# A nanobody against a SpoVT-AbrB domain-containing protein

We begin with this nanobody: DVQLQASGGGSVQAGGSLRLSCVASQNILSDGFAGWYRQVPGSQRERVALIPSDLILYAGSVEGRFTISRDNAKNSIYLQMNNLKPEDSAVYYCRAMRGRSYWGQGTQVTVSS

Its target is a SpoVT-AbrB domain-containing protein from Eubacteriales: MSIAVIRNMDTQGRIIIPADIRKETGIRSGSTLEIATDGTTIRIRKCTPRNTGSKELRDFLEPLYKNIRCGLAISSTDCILASKGCYLPEGAQITEELRSLIQEGREMFSQSGLCPPVPDCSRKVAALFPVTLALASKKAALLLIPEPGRCLSGAECNCTRLIANMITRKCKPNE

Modelled complex:
Amino acid sequence: MSIAVIRNMDTQGRIIIPADIRKETGIRSGSTLEIATDGTTIRIRKCTPRNTGSKELRDFLEPLYKNIRCGLAISSTDCILASKGCYLPEGAQITEELRSLIQEGREMFSQSGLCPPVPDCSRKVAALFPVTLALASKKAALLLIPEPGRCLSGAECNCTRLIANMITRKCKPNE
Amino acid sequence: DVQLQASGGGSVQAGGSLRLSCVASQNILSDGFAGWYRQVPGSQRERVALIPSDLILYAGSVEGRFTISRDNAKNSIYLQMNNLKPEDSAVYYCRAMRGRSYWGQGTQVTVSS
Repeated sequence: MSIAVIRNMDTQGRIIIPADIRKETGIRSGSTLEIATDGTTIRIRKCTPRNTGSKELRDFLEPLYKNIRCGLAISSTDCILASKGCYLPEGAQITEELRSLIQEGREMFSQSGLCPPVPDCSRKVAALFPVTLALASKKAALLLIPEPGRCLSGAECNCTRLIANMITRKCKPNE
Repeated sequence: DVQLQASGGGSVQAGGSLRLSCVASQNILSDGFAGWYRQVPGSQRERVALIPSDLILYAGSVEGRFTISRDNAKNSIYLQMNNLKPEDSAVYYCRAMRGRSYWGQGTQVTVSS
């Protein structure tokens, strides 16, 4: 059911999300929201699906970390969903570079690094493996974020691809 | 004051070729995240070709027809567009990223059938 209300934005660019819309969407005080444009439309959504699945995603990273021992993360085009071996908190906003690469939906690798995962991060994503999560409207990827000078092997990339495939099978909708 | 200047657009008949150039006023196209995008009025910018490091990525609709290249010595990237189709008509923008995005002013490509 669609709810539509009319509200004025104030001089500081603020609007109040009506209570009925907050209840329908599950938005509460303290909720993390994504605000994006689509043409002349502003889209606002709660980051709940990423938060709901974060433990399951972290559980996939644990065995991978034991084998690779480098920074690991799973990220959607919106934000970090889970990490291990690096400080990338759930919900952290990713760089425009990383979003662009995740949107390509392809495996990528560069020993010199592709891009920083988040603003002001000294480490770079060296490898990106697409994953499909339960919310099929969003692209996501499993990321390798090594310390500078760490060379990743083909075997390490193969292990990561295996885990990315396992995440995809477990998170497919209705299967 | 980083500036990207895109050039090489124009009008061409279907099946023709064009070569776009983008030069930066500072060294931001060498060894960095760069690419070409295009936009038809009323639509979002579409990614055409990316060269994020030592990799090259193309949009599926242009793969095999378009080639991106980089000349680090000239701080430039290029887009060779072959076998052009009317649906390739758009304003083409170059982009570089070094912590933030830098965009060129765009160059119009028009392909007539």

The nanobody lies across a helix and a neighbouring strand. Its Phe33, Leu50, Pro52 and Met97 rest on the helix, where framework Arg47 forms a salt bridge with target Glu104. CDR2 also covers target Met108 on the strand and hydrogen-bonds to Ser110 and Ser112. Keep in mind that all the structures and binding effects here are computed, not measured.

## CDR2 and the fringe of CDR3

Our first variant changes leucine 55 to glycine in CDR2, and computed binding drops sharply. The leucine lies against target Met108, and without it no reliable pose emerges. Glycine has no side chain, so it probably leaves that greasy methionine uncovered.

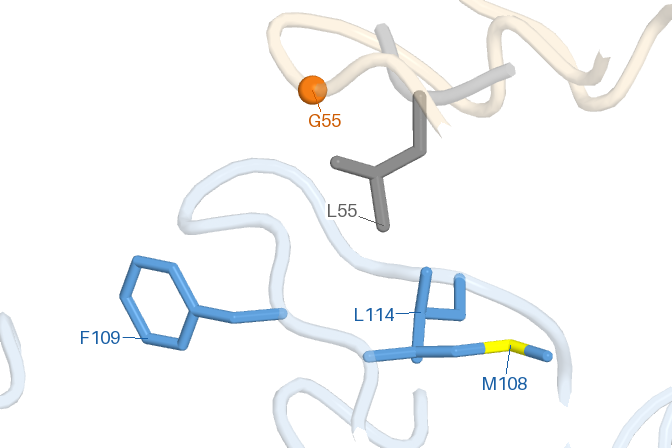
Leucine 55 to glycine, with the old side chain in gray, the new residue in orange, and target Met108, Phe109 and Leu114 in blue. Dashes in these pictures mark polar contacts in a single prediction; the discussion ignores those that don't recur across predictions.

In CDR3, mutating glycine 99 to arginine lowers computed binding. The glycine only grazes target Glu97. We might expect arginine to pair with that acid, but the variant's placement is uncertain, and the loop may need glycine's flexibility.

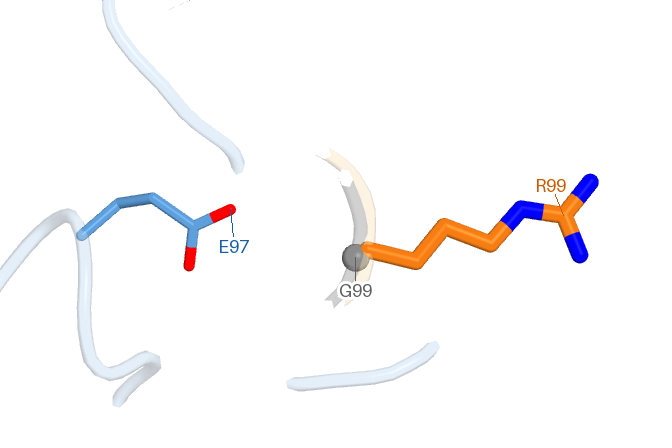
Glycine 99 to arginine, overlaid on the earlier pose beside target Glu97.

Nearby, take serine 101 to alanine. Computed binding goes down. The serine just reaches target Glu96, so its hydroxyl may be useful there, though we have no dependable alanine pose to check.

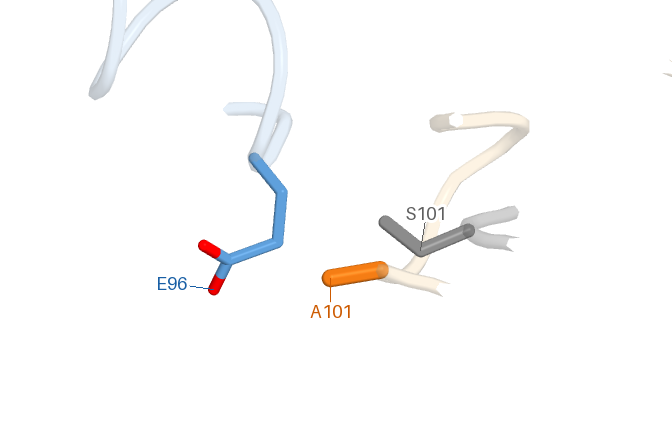
Serine 101 to alanine, next to target Glu96.

Back in CDR2, changing leucine 57 to tyrosine sends computed binding far down. The leucine fits against target Arg106 and Met108, while the variant finds no clear seat. Perhaps the ring is too long for that space.

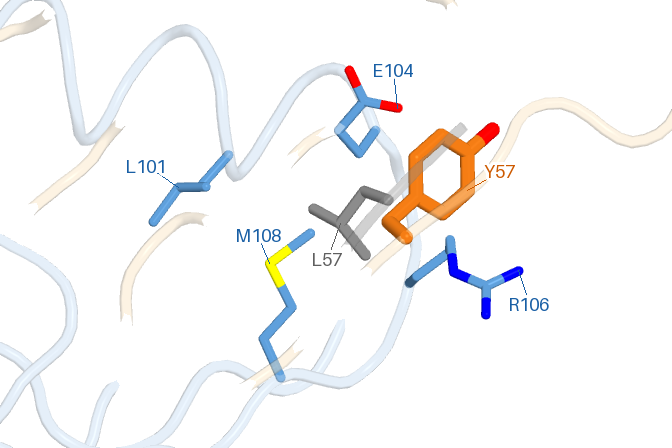
Leucine 57 to tyrosine, among target Leu101, Glu104, Arg106 and Met108.

What about aspartate 54 to tyrosine? Computed binding falls steeply. The aspartate hydrogen-bonds to target Ser110, and the tyrosine variant cannot be placed reliably, suggesting that a short polar group suits this spot.

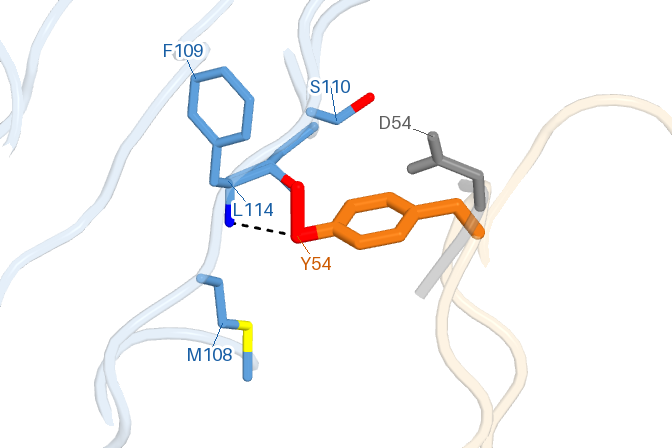
Aspartate 54 to tyrosine, with target Met108, Phe109, Ser110 and Leu114.

With arginine 95 to tyrosine in CDR3, computed binding goes down heavily. The arginine only brushes target Glu96 and Ser100, yet the pose becomes doubtful without it. Its positive charge may matter beside this acidic helix.

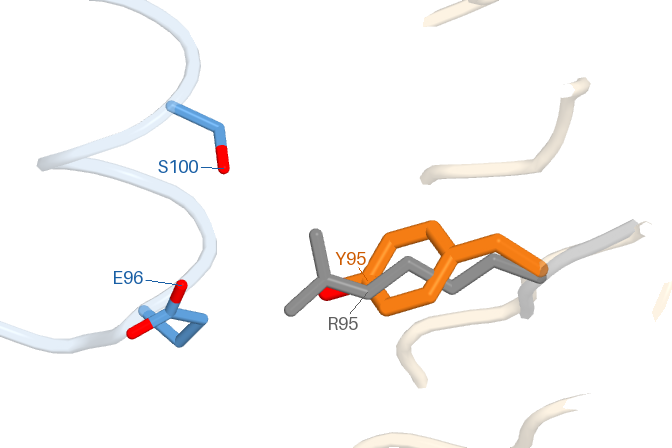
Arginine 95 to tyrosine, overlaid on the earlier pose near target Glu96 and Ser100.

Now we have two CDR2 mutations together, serine 53 to aspartate and tyrosine 58 to phenylalanine. Computed binding plunges. Binder Ser53 hydrogen-bonds to target Ser112, and binder Tyr58 skims target Arg106. With paired changes and no trustworthy new pose, we cannot say which is responsible.

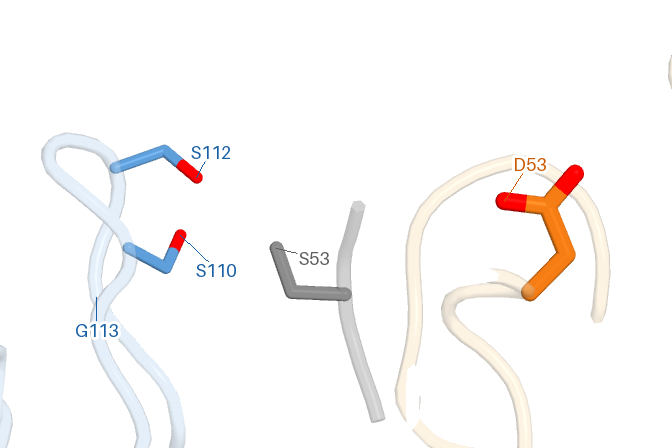
Serine 53 to aspartate, overlaid on the earlier pose by target Ser110, Ser112 and Gly113.

Changing serine 101 to methionine brings a large fall in computed binding. The pose is again unresolved. Like alanine, methionine removes the hydroxyl near target Glu96, and its extra nonpolar bulk may suit that charged neighbour even less.

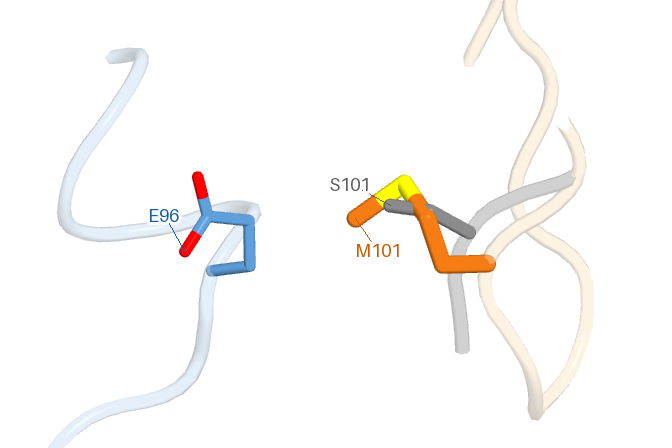
Serine 101 to methionine, overlaid on the earlier pose beside target Glu96.

Next comes leucine 55 to phenylalanine, and computed binding goes up. The ring keeps the contact with target Met108 and also reaches Leu114, plausibly covering more of this hydrophobic patch. Elsewhere, binder Phe33 picks up target Leu114 and Cys115, and binder Gly99 makes a backbone hydrogen bond with target Glu96, although binder Ser53 loses its bond to target Ser112. This variant replaces the starting design as the running best.

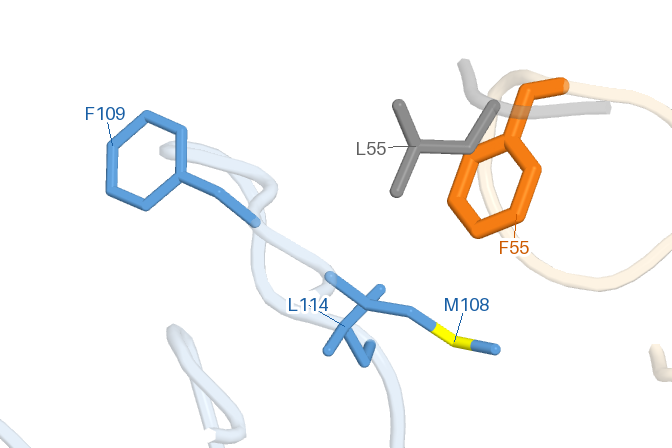
Leucine 55 to phenylalanine, with target Met108, Phe109 and Leu114.

## Facing the target helix

In CDR1, mutating phenylalanine 33 to alanine cuts computed binding sharply. The ring spans target Glu97, Leu101, Leu114 and Cys115. A lone methyl group probably covers too little of that surface, and no convincing pose appears.

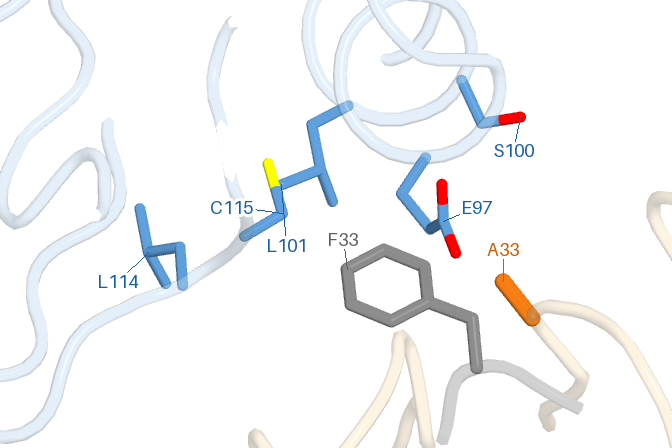
Phenylalanine 33 to alanine, with target Glu97, Ser100, Leu101, Leu114 and Cys115.

Consider proline 52 to tryptophan in CDR2. Computed binding goes a long way down. The compact proline nestles against target Leu101, where tryptophan may simply not fit, although the variant's pose is too uncertain to show it.

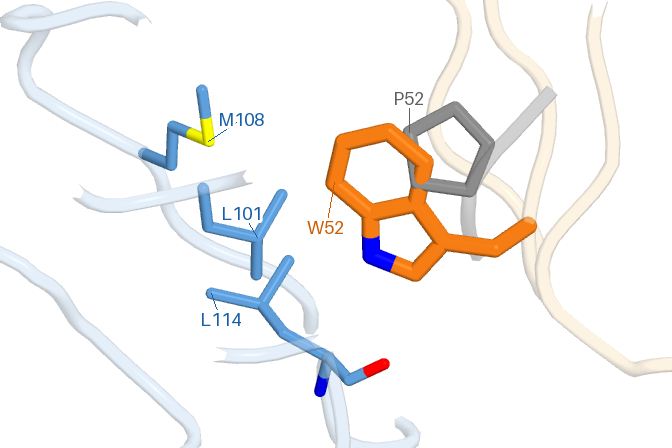
Proline 52 to tryptophan, near target Leu101, Met108 and Leu114.

With arginine 95 to histidine, computed binding falls steeply. In the running best, this arginine forms a salt bridge with target Glu96. Histidine is shorter and mostly neutral and, like tyrosine, yields no settled pose. Both results suggest a need for a long, positive side chain.

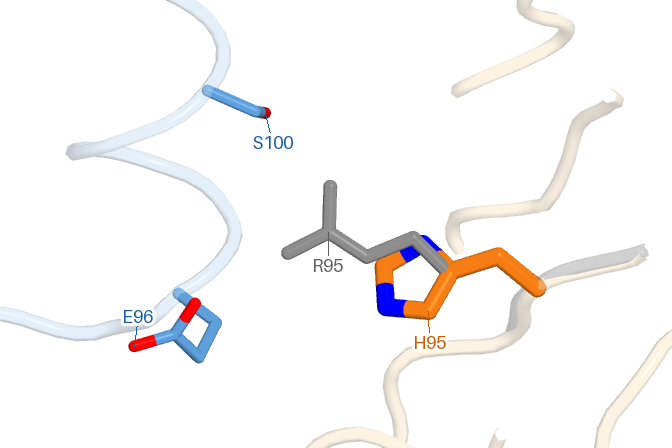
Arginine 95 to histidine, overlaid on the earlier pose near target Glu96 and Ser100.

## Around the target's Leu114 loop

Changing serine 53 to glycine raises computed binding. Either residue only skims target Ser110, Ser112, Gly113 and Leu114, so the local contacts do not explain it. Glycine may let CDR2 settle differently, since binder Leu50 now meets target Glu104 and binder Pro52 meets target Leu114. Meanwhile, binder Phe33 trades target Leu114 and Cys115 for Ser100, which binder Met97 lets go. We carry Gly53 forward with Phe55.

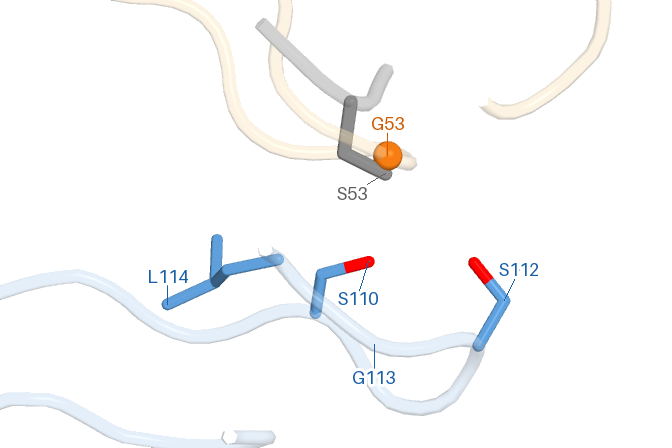
Serine 53 to glycine, beside target Ser110, Ser112, Gly113 and Leu114.

In CDR1, a variant combines leucine 29 to phenylalanine with phenylalanine 33 to valine. Computed binding climbs sharply. Position 29 has no lasting target contact before or after, and Val33 keeps only target Glu97, giving up Ser100 and Leu101. Binder Arg95 now hydrogen-bonds to target Ser100 and binder Met97 returns to it, while binder Phe55 leaves target Leu114.

Valine might make room for CDR3 while preserving packing that alanine cannot supply, or Phe29 might shape the loop from within. We cannot separate the two, and both join the running best.

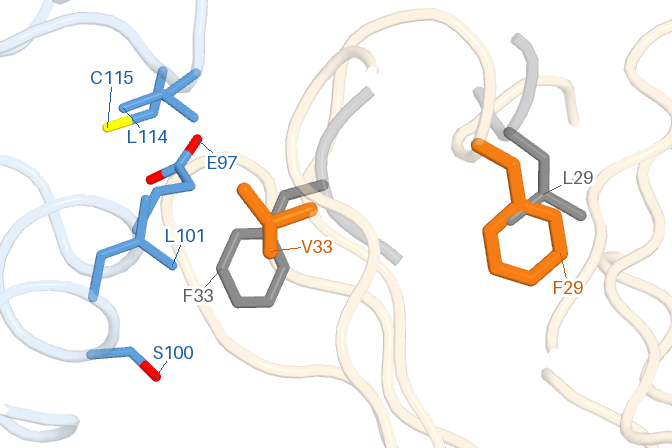
Phenylalanine 33 to valine and leucine 29 to phenylalanine, with target Glu97, Ser100, Leu101, Leu114 and Cys115.

## CDR2 along the target strand

Pair proline 52 to threonine with phenylalanine 55 to tyrosine, and computed binding holds about level. Thr52 keeps target Leu101 and Leu114 and adds a hydrogen bond to the Leu114 backbone. Tyr55 stays on target Met108 but exchanges Phe109 for Leu114. There is more packing around target Leu101 and a new bond to Ser110, but CDR3 loses hydrogen bonds to target Glu96 and Ser100. The gains and losses may cancel, and neither mutation is kept.

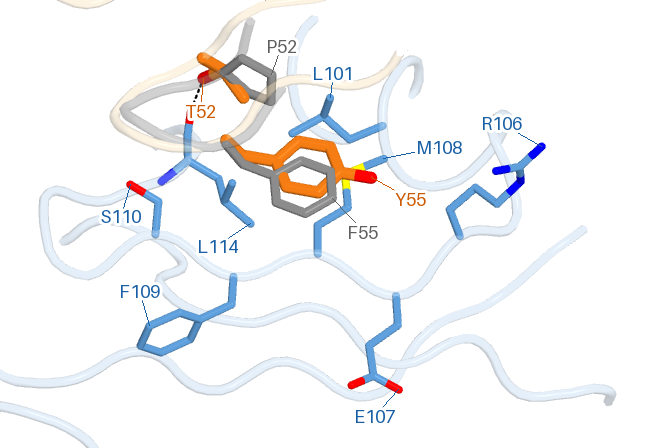
Phenylalanine 55 to tyrosine and proline 52 to threonine, with target residues including Leu101, Met108, Phe109 and Leu114.

We return to aspartate 54 to tyrosine, now on the current running best. Computed binding drops a great deal. The backbone hydrogen bond with target Ser110 survives, but the bond to Ser112 goes and the nanobody shifts. Binder Arg47 loses its packing against target Glu104, and binder Arg95 its bond to target Ser100. Arg47 also moves away from the like-charged target Arg106, but that relief apparently cannot compensate.

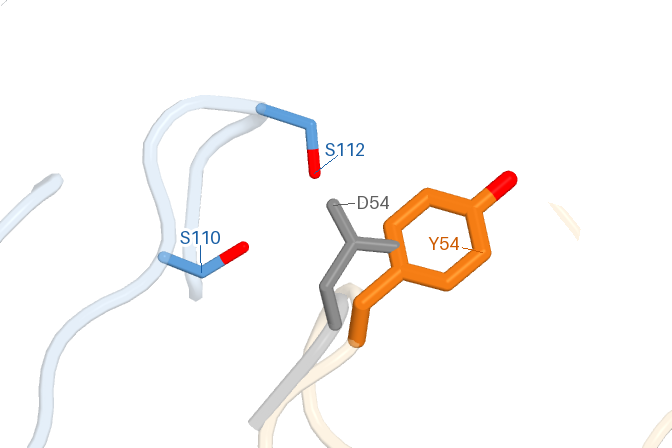
Aspartate 54 to tyrosine, beside target Ser110 and Ser112.

Take glycine 53 to serine together with phenylalanine 55 to isoleucine. Computed binding goes far down. Ser53 hydrogen-bonds to target Ser110, Ser112 and the Gly113 backbone, and Ile55 touches target Met108 and Leu114 but loses Phe109. Binder Pro52 leaves target Leu114, while binder Asp54 gives up its bond to target Ser112 and swaps its backbone bond with Ser110 for a different one. Either mutation could be responsible, and added hydrogen bonds do not guarantee stronger predicted binding. The running best stands.

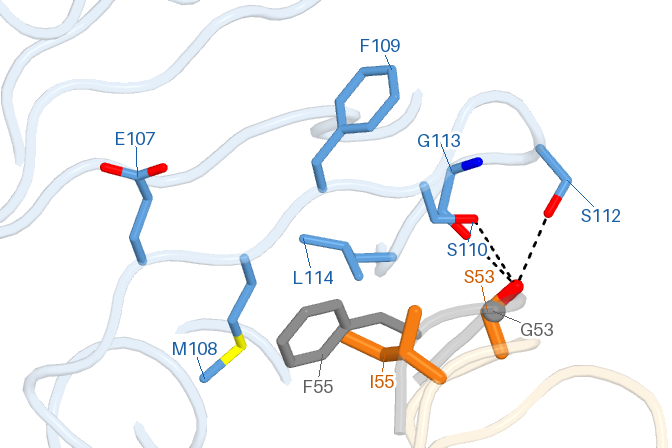
Phenylalanine 55 to isoleucine and glycine 53 to serine, with target residues including Met108, Phe109, Ser110, Ser112 and Leu114.

## The whole interface

The best design overall carries Phe29, Val33, Gly53 and Phe55. Its interface is confidently modelled, and its computed binding is far above that of the start.

Here is its sequence: DVQLQASGGGSVQAGGSLRLSCVASQNIFSDGVAGWYRQVPGSQRERVALIPGDFILYAGSVEGRFTISRDNAKNSIYLQMNNLKPEDSAVYYCRAMRGRSYWGQGTQVTVSS

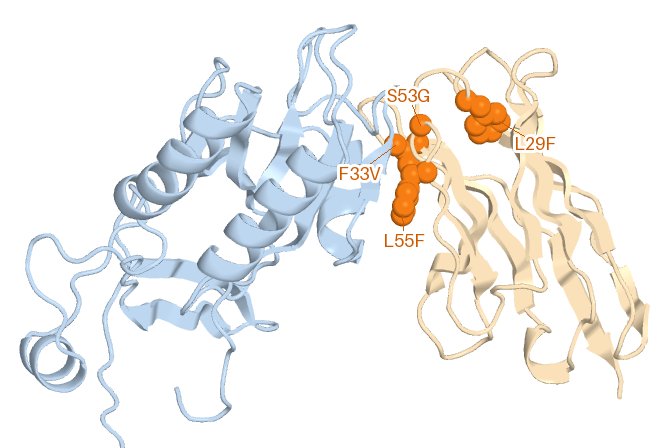
The whole complex, with the target in pale blue, the binder in pale orange, and side chains that differ from the start as orange spheres.

So what does this target want? Along its acidic helix, the predictions favor long, positive side chains, with binder Arg95 meeting target Glu96 and binder Arg47 meeting target Glu104. The binder's Val33, Leu50 and Met97 supply packing around them, though positions 47, 50 and 97 are never varied, and Val33 is supported only alongside Phe29. At the CDR3 fringe, glycine at 99 and a small hydroxyl at 101 are preferred.

Along the strand and loop, the predictions favor an aromatic ring at binder position 55 over target Met108 and Phe109. The rest of CDR2 does best with a compact residue at 52, glycine at 53, a short hydrogen-bonding aspartate at 54 and leucine at 57. They argue against stripping binder positions 33 or 55 down to a tiny residue, removing the charge at 95, or putting bulky side chains at 52, 54, 57, 99 or 101.